# Minibinder against phosphoheptose isomerase

Target, phosphoheptose isomerase: MEVQDKLVKIFYRSIEAKEAFLKSNLELVETVVLRLVLSLQSGGKVLLFGNGGSAADAQHLAAEFVNRFLYDRPALPAIALTTDSSVLTSISNDADYSQIFSRQIEALGKAGDVAIGISTSGNSPNVLLGLQKGKQMGLYTVAFSGGDGGKIKTAADVCFTVPCREVPRIQEVHITLGHAICELVEAAIFPKRD

Starting binder: SDEDDELNRLVAKKVKNAIERYKERLAGEGRDPEVERLAEEIVKAIEDGDEDRRDELAKQLAKLAGKAGPKIYDSIHEIYGPLVRLRLRRQAQ

The two are predicted to dock like this:
Amino acid sequence: MEVQDKLVKIFYRSIEAKEAFLKSNLELVETVVLRLVLSLQSGGKVLLFGNGGSAADAQHLAAEFVNRFLYDRPALPAIALTTDSSVLTSISNDADYSQIFSRQIEALGKAGDVAIGISTSGNSPNVLLGLQKGKQMGLYTVAFSGGDGGKIKTAADVCFTVPCREVPRIQEVHITLGHAICELVEAAIFPKRD
Amino acid sequence: SDEDDELNRLVAKKVKNAIERYKERLAGEGRDPEVERLAEEIVKAIEDGDEDRRDELAKQLAKLAGKAGPKIYDSIHEIYGPLVRLRLRRQAQ
């Protein structure tokens, strides 16, 4: 009984976080979708990055662009900057861990690309530096954050701040947002014809 | 249908307004004649209900954004936005 009550509260806090996010961000999500569609159709690509569970989210969402989301369609260019252990370890060893995303953006990013940095606190130094580098290089920069938005709120062109302090609840909204973006971008670029 | 025709007229008006803002922003200097030509042809395709031509022209416009400086890129984004919204609305139906 106590375990079931805790379980119910977990799911309700997730629902509440999603409702609160949606209430404040409908137009902003639309804005980001429209810019992503133009970037992808003009030859740009998506670079995604984050730490821990947010590194998994970056990898997850990159796959949804490259392969497909809801239906078969041509590949869309996306790269998660969280997966190449040789790159991550060499930058960490030779410079420092704060630079693991910014260095990859320097090497791989081009003006007109989109950078998506994911940090539940909004204060991860490597995500901050990645977003700053992307903005300097003319990428469109999008932050997924939580709490008060943290330092990345002002470092990116757009910041989605989940108004919640619980990391797992923030991550549940982040992946929901990521999937919504994938769905709308896929529909916009490759509409199903009935 | 009458609803489709009304939606097309609304979207065409939004694209026309974006074209006017583009012309004002660049005030006769630095304008790309191909952006203007494509945008005007897009309006006609919308008004004619020719979705395939609209989408092909929009694709050509997006390619120009890839080669454009910031002012032209932003202007293309303003023209392109209503077209994306129209495609998404069709998907929801």

All structures and outcomes described here are computed predictions, and none was checked by measurement.

## Helix 3 and the area around target Q41

In round 1, the verdict on K59E was no predicted change in binding. K59, on helix 3 of the binder, had no lasting contact with the target, and the glutamate only grazed target Q41. Elsewhere in the binder, R87 came to rest against target A188, while Y80 lost its hydrogen bond to target Q41. Reversing the charge at such a peripheral position appeared to matter little, and the starting design remained the parent.

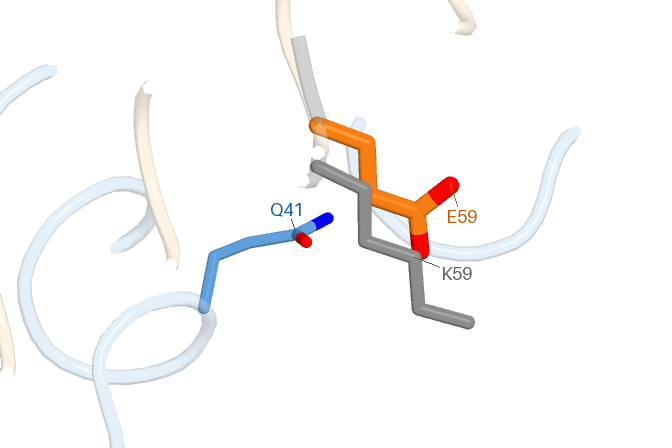
K59E near target Q41, with the old side chain in gray, the new one in orange and the target in blue, as in the other close-ups. These views use one predicted model apiece and draw its polar contacts as dashes; only those that persist from model to model count as bonds in the text.

D55E, in round 2, likely favored complex formation. Neither aspartate nor the longer glutamate made steady contact with the target from this helix 3 position, so direct contacts did not explain the gain. The differences lay on helix 4: binder D74 formed a salt bridge with target R35, binder R87 gained a hydrogen bond to target Q41, and binder Y80 came away from target V37. Glutamate suits a helix better than aspartate does, so it may have helped by steadying the binder. D55E was carried forward.

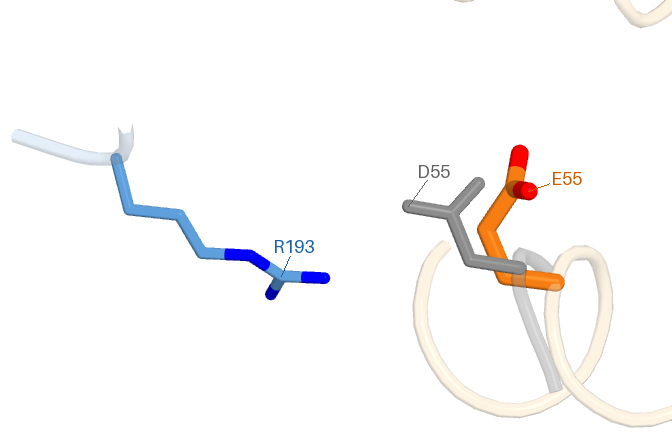
D55E, shown with target R193.

Round 3 tested Y80K, which probably left the binder holding the target far less tightly. Y80, in the middle of helix 4, had lain against target L38 and hydrogen-bonded to target Q41. The lysine variant could not be placed reliably on the target, so its contacts were unknown. A flexible, charged side chain is plausibly a poor substitute for a ring that covers a leucine while offering a hydroxyl to a nearby amide. The mutation was dropped.

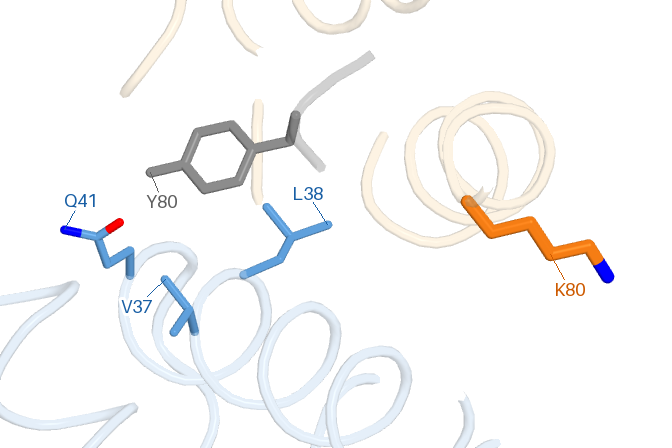
The Y80K variant laid onto the parent's pose, with target V37, L38 and Q41.

## Flanking positions along the interface

With Y73F, the mutation in round 4, binding would probably be improved. Early in helix 4, both rings packed against target R35 and L38, so the hydroxyl was not needed for those contacts. Removing it may have spared the cost of partly burying a polar group. The gain came even though binder D74 lost its salt bridge to target R35 and binder R85 packed less against target E30. The parent now carried D55E/Y73F.

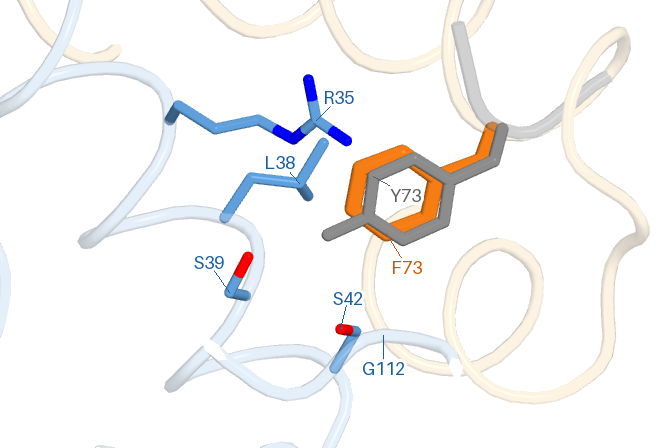
Y73F, with target R35, L38, S39, S42 and G112.

Round 5 returned to K59E, which probably bound about as well as the new parent. This time neither lysine nor glutamate held any contact with the target. The result again suggested that charge at this helix 3 position was unimportant, and K59 stayed.

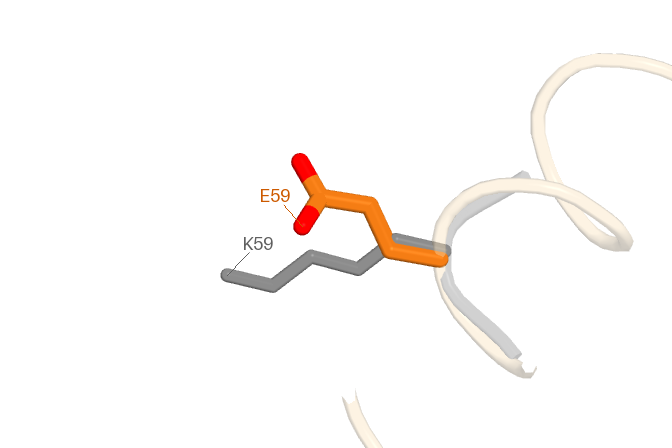
K59E, with no target residue near enough to be drawn.

For R85K in round 6, the prediction was reduced binding. Binder R85, on helix 4, had formed a salt bridge with target E30 and leaned on target L34. Lysine kept both interactions and also packed against E30. Further along the helix, however, binder L88 lost target L184, and binder Q91 lost its hydrogen bond to the backbone of target K192. The shorter side chain may have reached E30 at the cost of a small shift in the helix end. Charge alone seemed insufficient, and arginine was retained.

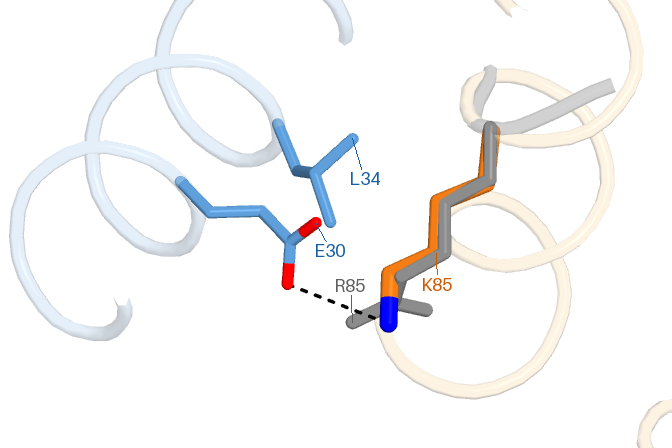
R85K, with target E30 and L34.

In round 7, Q91I likely disfavored complex formation. Near the end of helix 4, binder Q91 had touched target A187 and P191 and hydrogen-bonded to the backbone of target K192. Isoleucine kept only the A187 contact. Binder H77 also exchanged a hydrogen bond to the backbone of target R35 for packing on target L34. A short, wholly nonpolar side chain apparently lacked the reach and hydrogen bonding that this edge of the site could use, and it was not kept.

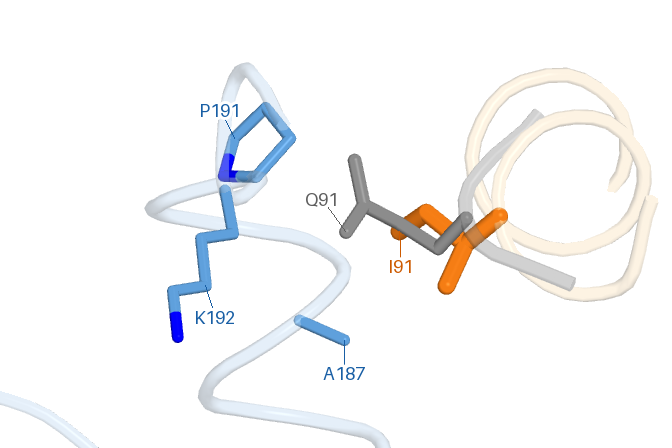
Q91I, with target A187, P191 and K192.

## Helix 4 opposite target R35 and L38

Round 8 introduced D74V, which probably loosened the binder's hold considerably. Binder D74 had only brushed target R35, and valine made no stable contact. Binder H77 lost its hydrogen bond to the R35 backbone, though it gained packing on target L34, as binder R85 did on target E30. These modest changes did not account well for so large a drop. Possibly an acid near R35 helped even without a steady salt bridge, or the β-branched valine strained the helix. D74 stayed.

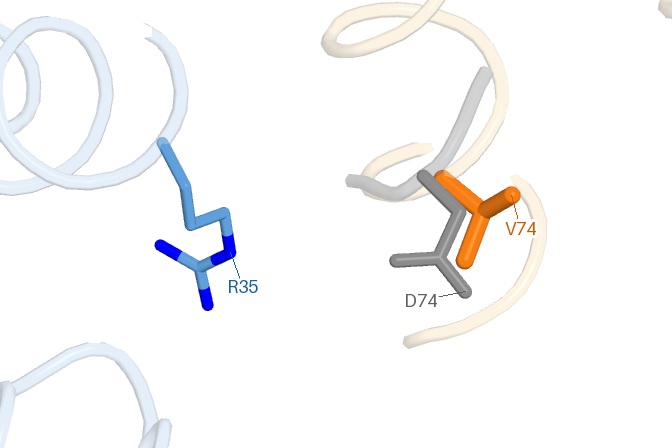
D74V, with target R35.

If I76L were made, as in round 9, binding would probably be badly compromised. Binder I76 had packed against target L38, which leucine scarcely reached. Neighboring H77 lost both L38 and its hydrogen bond to the backbone of target R35, and binder L88 lost target L184. New contacts from binder F73, D74 and R85, to target S39, R35 and E30 respectively, did not compensate. Since the two side chains are isomers, the fit around L38 seemed to depend on shape as well as hydrophobicity. The parent was unchanged.

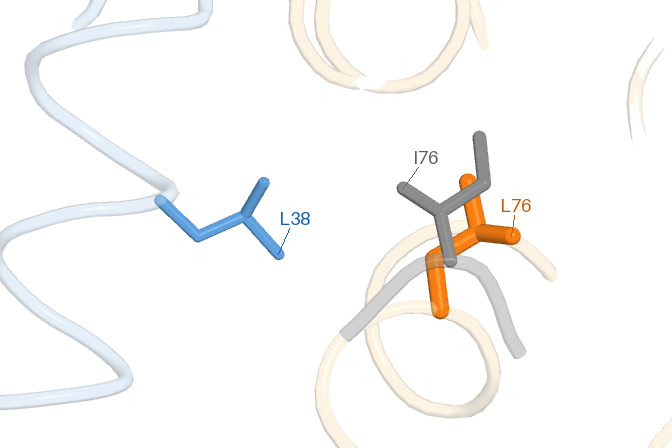
I76L, with target L38.

Relative to the parent, D74I in round 10 probably bound far worse. Where aspartate had lightly touched target R35, no contacts could be assigned to isoleucine, because the complex had no dependable pose. Both substitutions at binder position 74 removed a negative charge and introduced a β-branched hydrophobic side chain, so the two possible causes could not be separated. Aspartate was again retained.

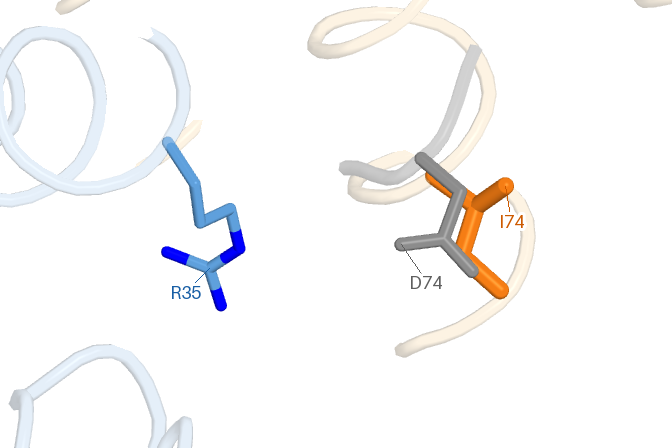
D74I, with target R35.

The predicted verdict on F73P in round 11 was greatly reduced binding. The phenylalanine ring had covered target R35 and L38, whereas proline held on to neither. The surrounding binder residues rearranged: I72 took up contact with L38 as I76 lost it, P70 made a backbone hydrogen bond with target G112, and D74 formed a salt bridge with R35 as H77 lost its bond to that residue's backbone. Proline removed the aromatic surface and, lacking a backbone NH, may also have distorted the start of helix 4. It was discarded.

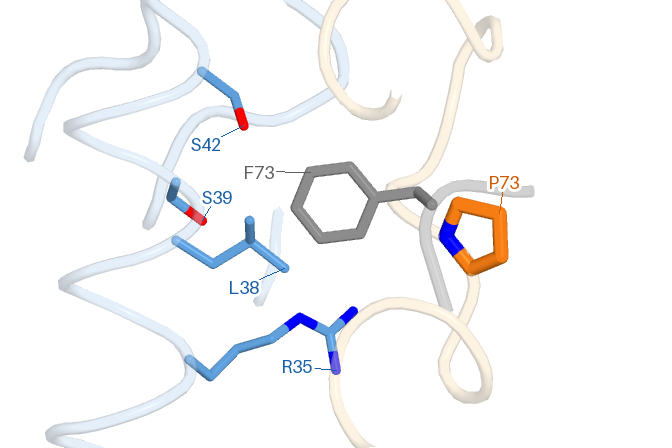
F73P, with target R35, L38, S39 and S42.

## Helix 4 between target V37 and A188

L88F, in round 12, likely worked against complex formation. Binder L88 had fitted against target L184, A187 and A188. Phenylalanine kept L184 and A188 but missed A187, and binder Q91 lost its hydrogen bond to the backbone of target K192. The larger, flat ring may have matched this shallow hydrophobic patch less well and nudged the helix end away. Leucine stayed.

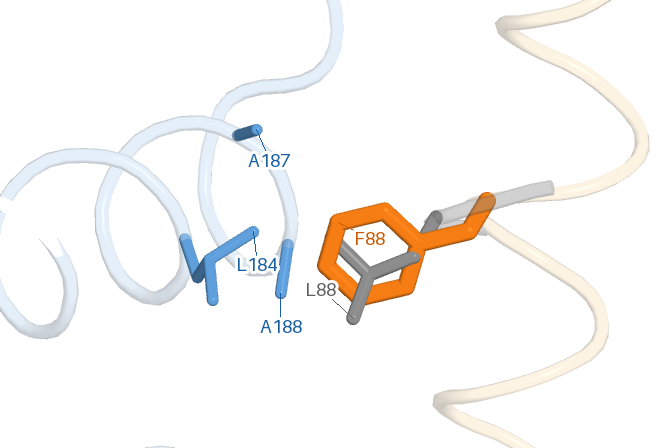
L88F, with target L184, A187 and A188.

In round 13, V84L probably left the binder attached far more weakly. Binder V84 had sat against target L34 and V37, near the center of the interface, and the leucine variant gave no trustworthy arrangement of the complex. One reasonable inference is that the helices lay too close here to admit a longer side chain, although no clash could be confirmed. Valine was kept.

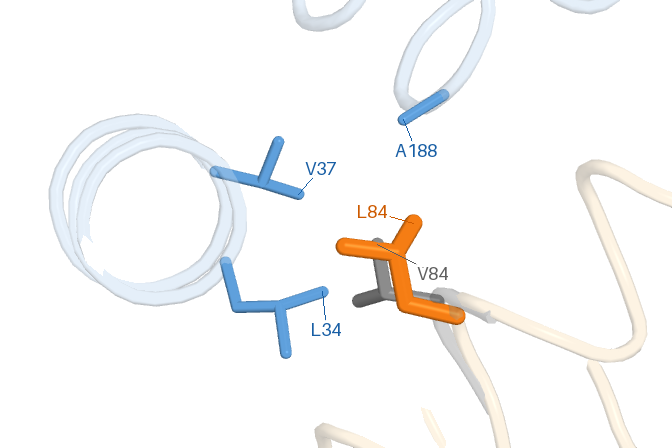
V84L, with target L34, V37 and A188.

With Y80I, tried in round 14, binding would probably be severely weakened. Isoleucine made only glancing contact with target L38 and could not replace the tyrosine's hydrogen bond to target Q41. Binder R87 lost its own hydrogen bond to Q41 as well. Together with Y80K, this suggested that neither a long polar side chain nor a compact hydrophobic one could match the combination of ring and hydroxyl. Y80 remained.

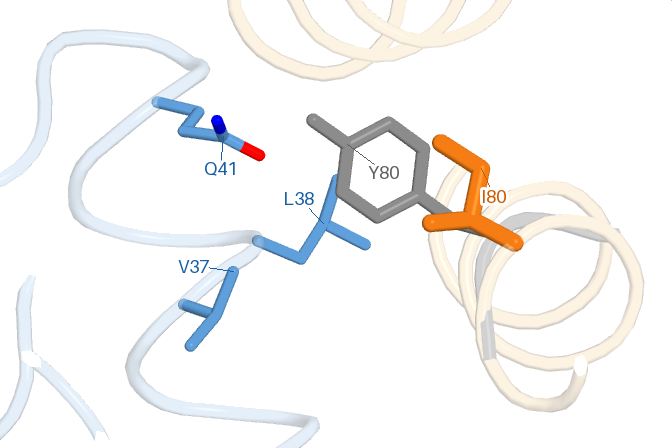
Y80I, with target V37, L38 and Q41.

Compared with the parent, R87L in round 15 probably bound much worse. Binder R87 had hydrogen-bonded to target Q41 and to the backbone of target A188, while also packing on A188. Leucine touched A188 and target P191 but could make neither bond. Binder Y80 and H77 also lost their hydrogen bonds, to Q41 and the backbone of target R35. A new salt bridge from binder E55 to target R193, and added packing by binder Y80 and R85, did not make up the difference. Arginine seemed to tie the two target helices to the binder through polar contacts, and it was retained.

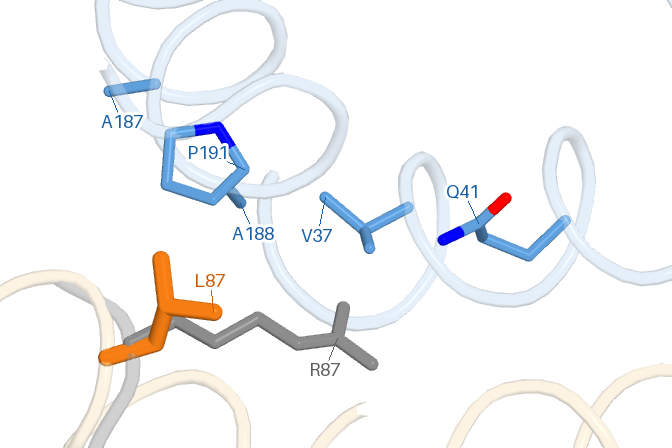
R87L, with target V37, Q41, A187, A188 and P191.

For Q91Y in round 16, the predicted verdict was improved binding. Binder Q91 had contacted target A187, P191 and the backbone of K192. Tyrosine kept A187, gave up the other two, and instead lay along target E183 and L184 and hydrogen-bonded to E183. Binder L88 lost target A187, and binder H77 lost its bond to the backbone of target R35. Unlike isoleucine, tyrosine offered a broad surface with a polar tip, which plausibly suited a patch where hydrophobic residues border an acid. The parent became D55E/Y73F/Q91Y.

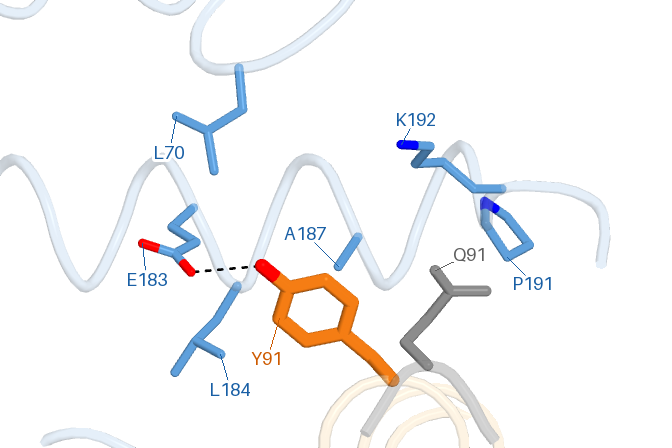
Q91Y, with target L70, E183, L184, A187, P191 and K192.

## Target L38 and helix 3

Round 17 applied I76L to this parent, and it likely disfavored complex formation strongly. Leucine again barely reached target L38, where isoleucine had packed. Binder A65 and H77 also lost L38, and binder R85 lost target L34. Gains included a hydrogen bond from the binder A62 backbone to target S42, a salt bridge from binder D74 to target R35, and contact between binder L88 and target A187. The similar result in two backgrounds supported the idea that isoleucine organized the packing around L38, and I76 stayed.

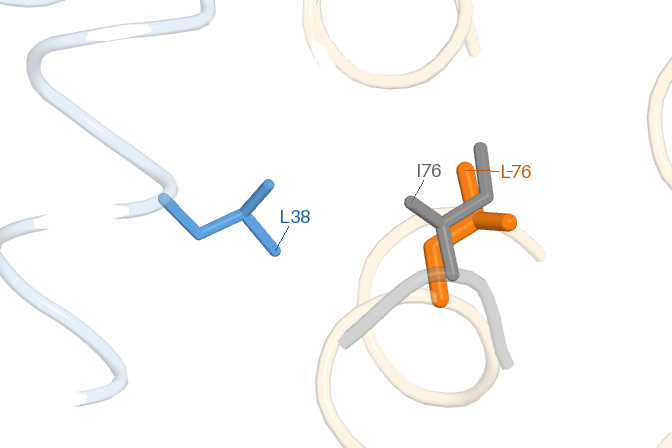
I76L in the parent carrying Y91, with target L38.

In round 18, the reversion E55D probably left the binder gripping the target less tightly. Neither acid had a steady target contact from helix 3. Binder R87 lost its hydrogen bond to target Q41 and its packing on target A188, while binder Y80 regained target V37. This largely mirrored round 2 and pointed to an indirect effect of position 55 on how helix 4 sat. E55 was kept.

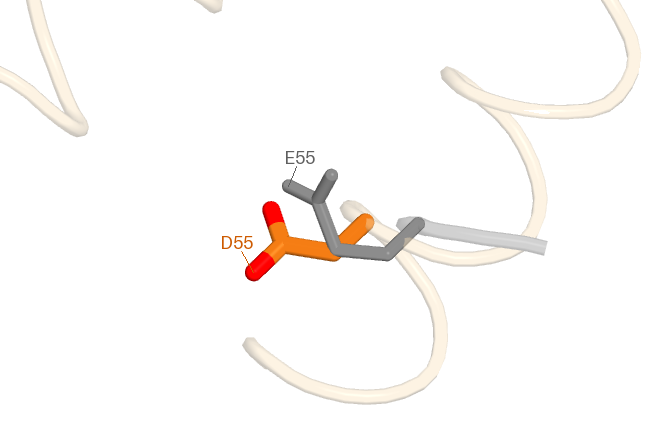
E55D, with no target residue within drawing range.

## The resulting design and the target's preferences

The best design was D55E/Y73F/Q91Y. It was predicted to bind far better than the starting binder, and its interface was modelled with confidence.

Final binder: SDEDDELNRLVAKKVKNAIERYKERLAGEGRDPEVERLAEEIVKAIEDGDEDRREELAKQLAKLAGKAGPKIFDSIHEIYGPLVRLRLRRYAQ

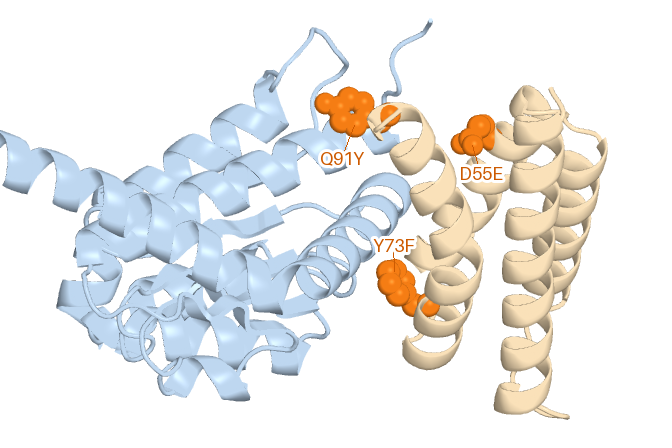
The whole final complex, with the target in pale blue, the binder in pale orange and the side chains that differ from the start as orange spheres.

The predictions favored a helix fitted closely along target L34, V37 and L38. Binder F73, I76, H77 and Y80 surrounded L38, joined by A65 from helix 3. Position 73 did best with a plain aromatic ring, 76 with isoleucine, and 80 with a tyrosine that also bonded to target Q41. Compact valine suited position 84, against target L34 and V37, and leucine suited 88, against target L184 and A188. Binder H77, A65 and A62, the last resting on Q41, were never varied.

Around this hydrophobic center, the predictions favored long side chains with polar ends: arginine at 85 for target E30, arginine at 87 for target Q41 and the A188 backbone, and tyrosine at 91 for target E183, L184 and A187. Aspartate was preferred at 74 and glutamate at 55 despite little or no direct contact, while 59 accepted either charge.

The changes predicted to be worth avoiding were extra bulk at 84 or 88, proline at 73, loss of the tyrosine at 80, and aliphatic replacements for the polar residues at 74, 87 or 91. Even conservative swaps such as I76L and R85K were disfavored, so exact shape and reach appeared to matter as much as chemical class.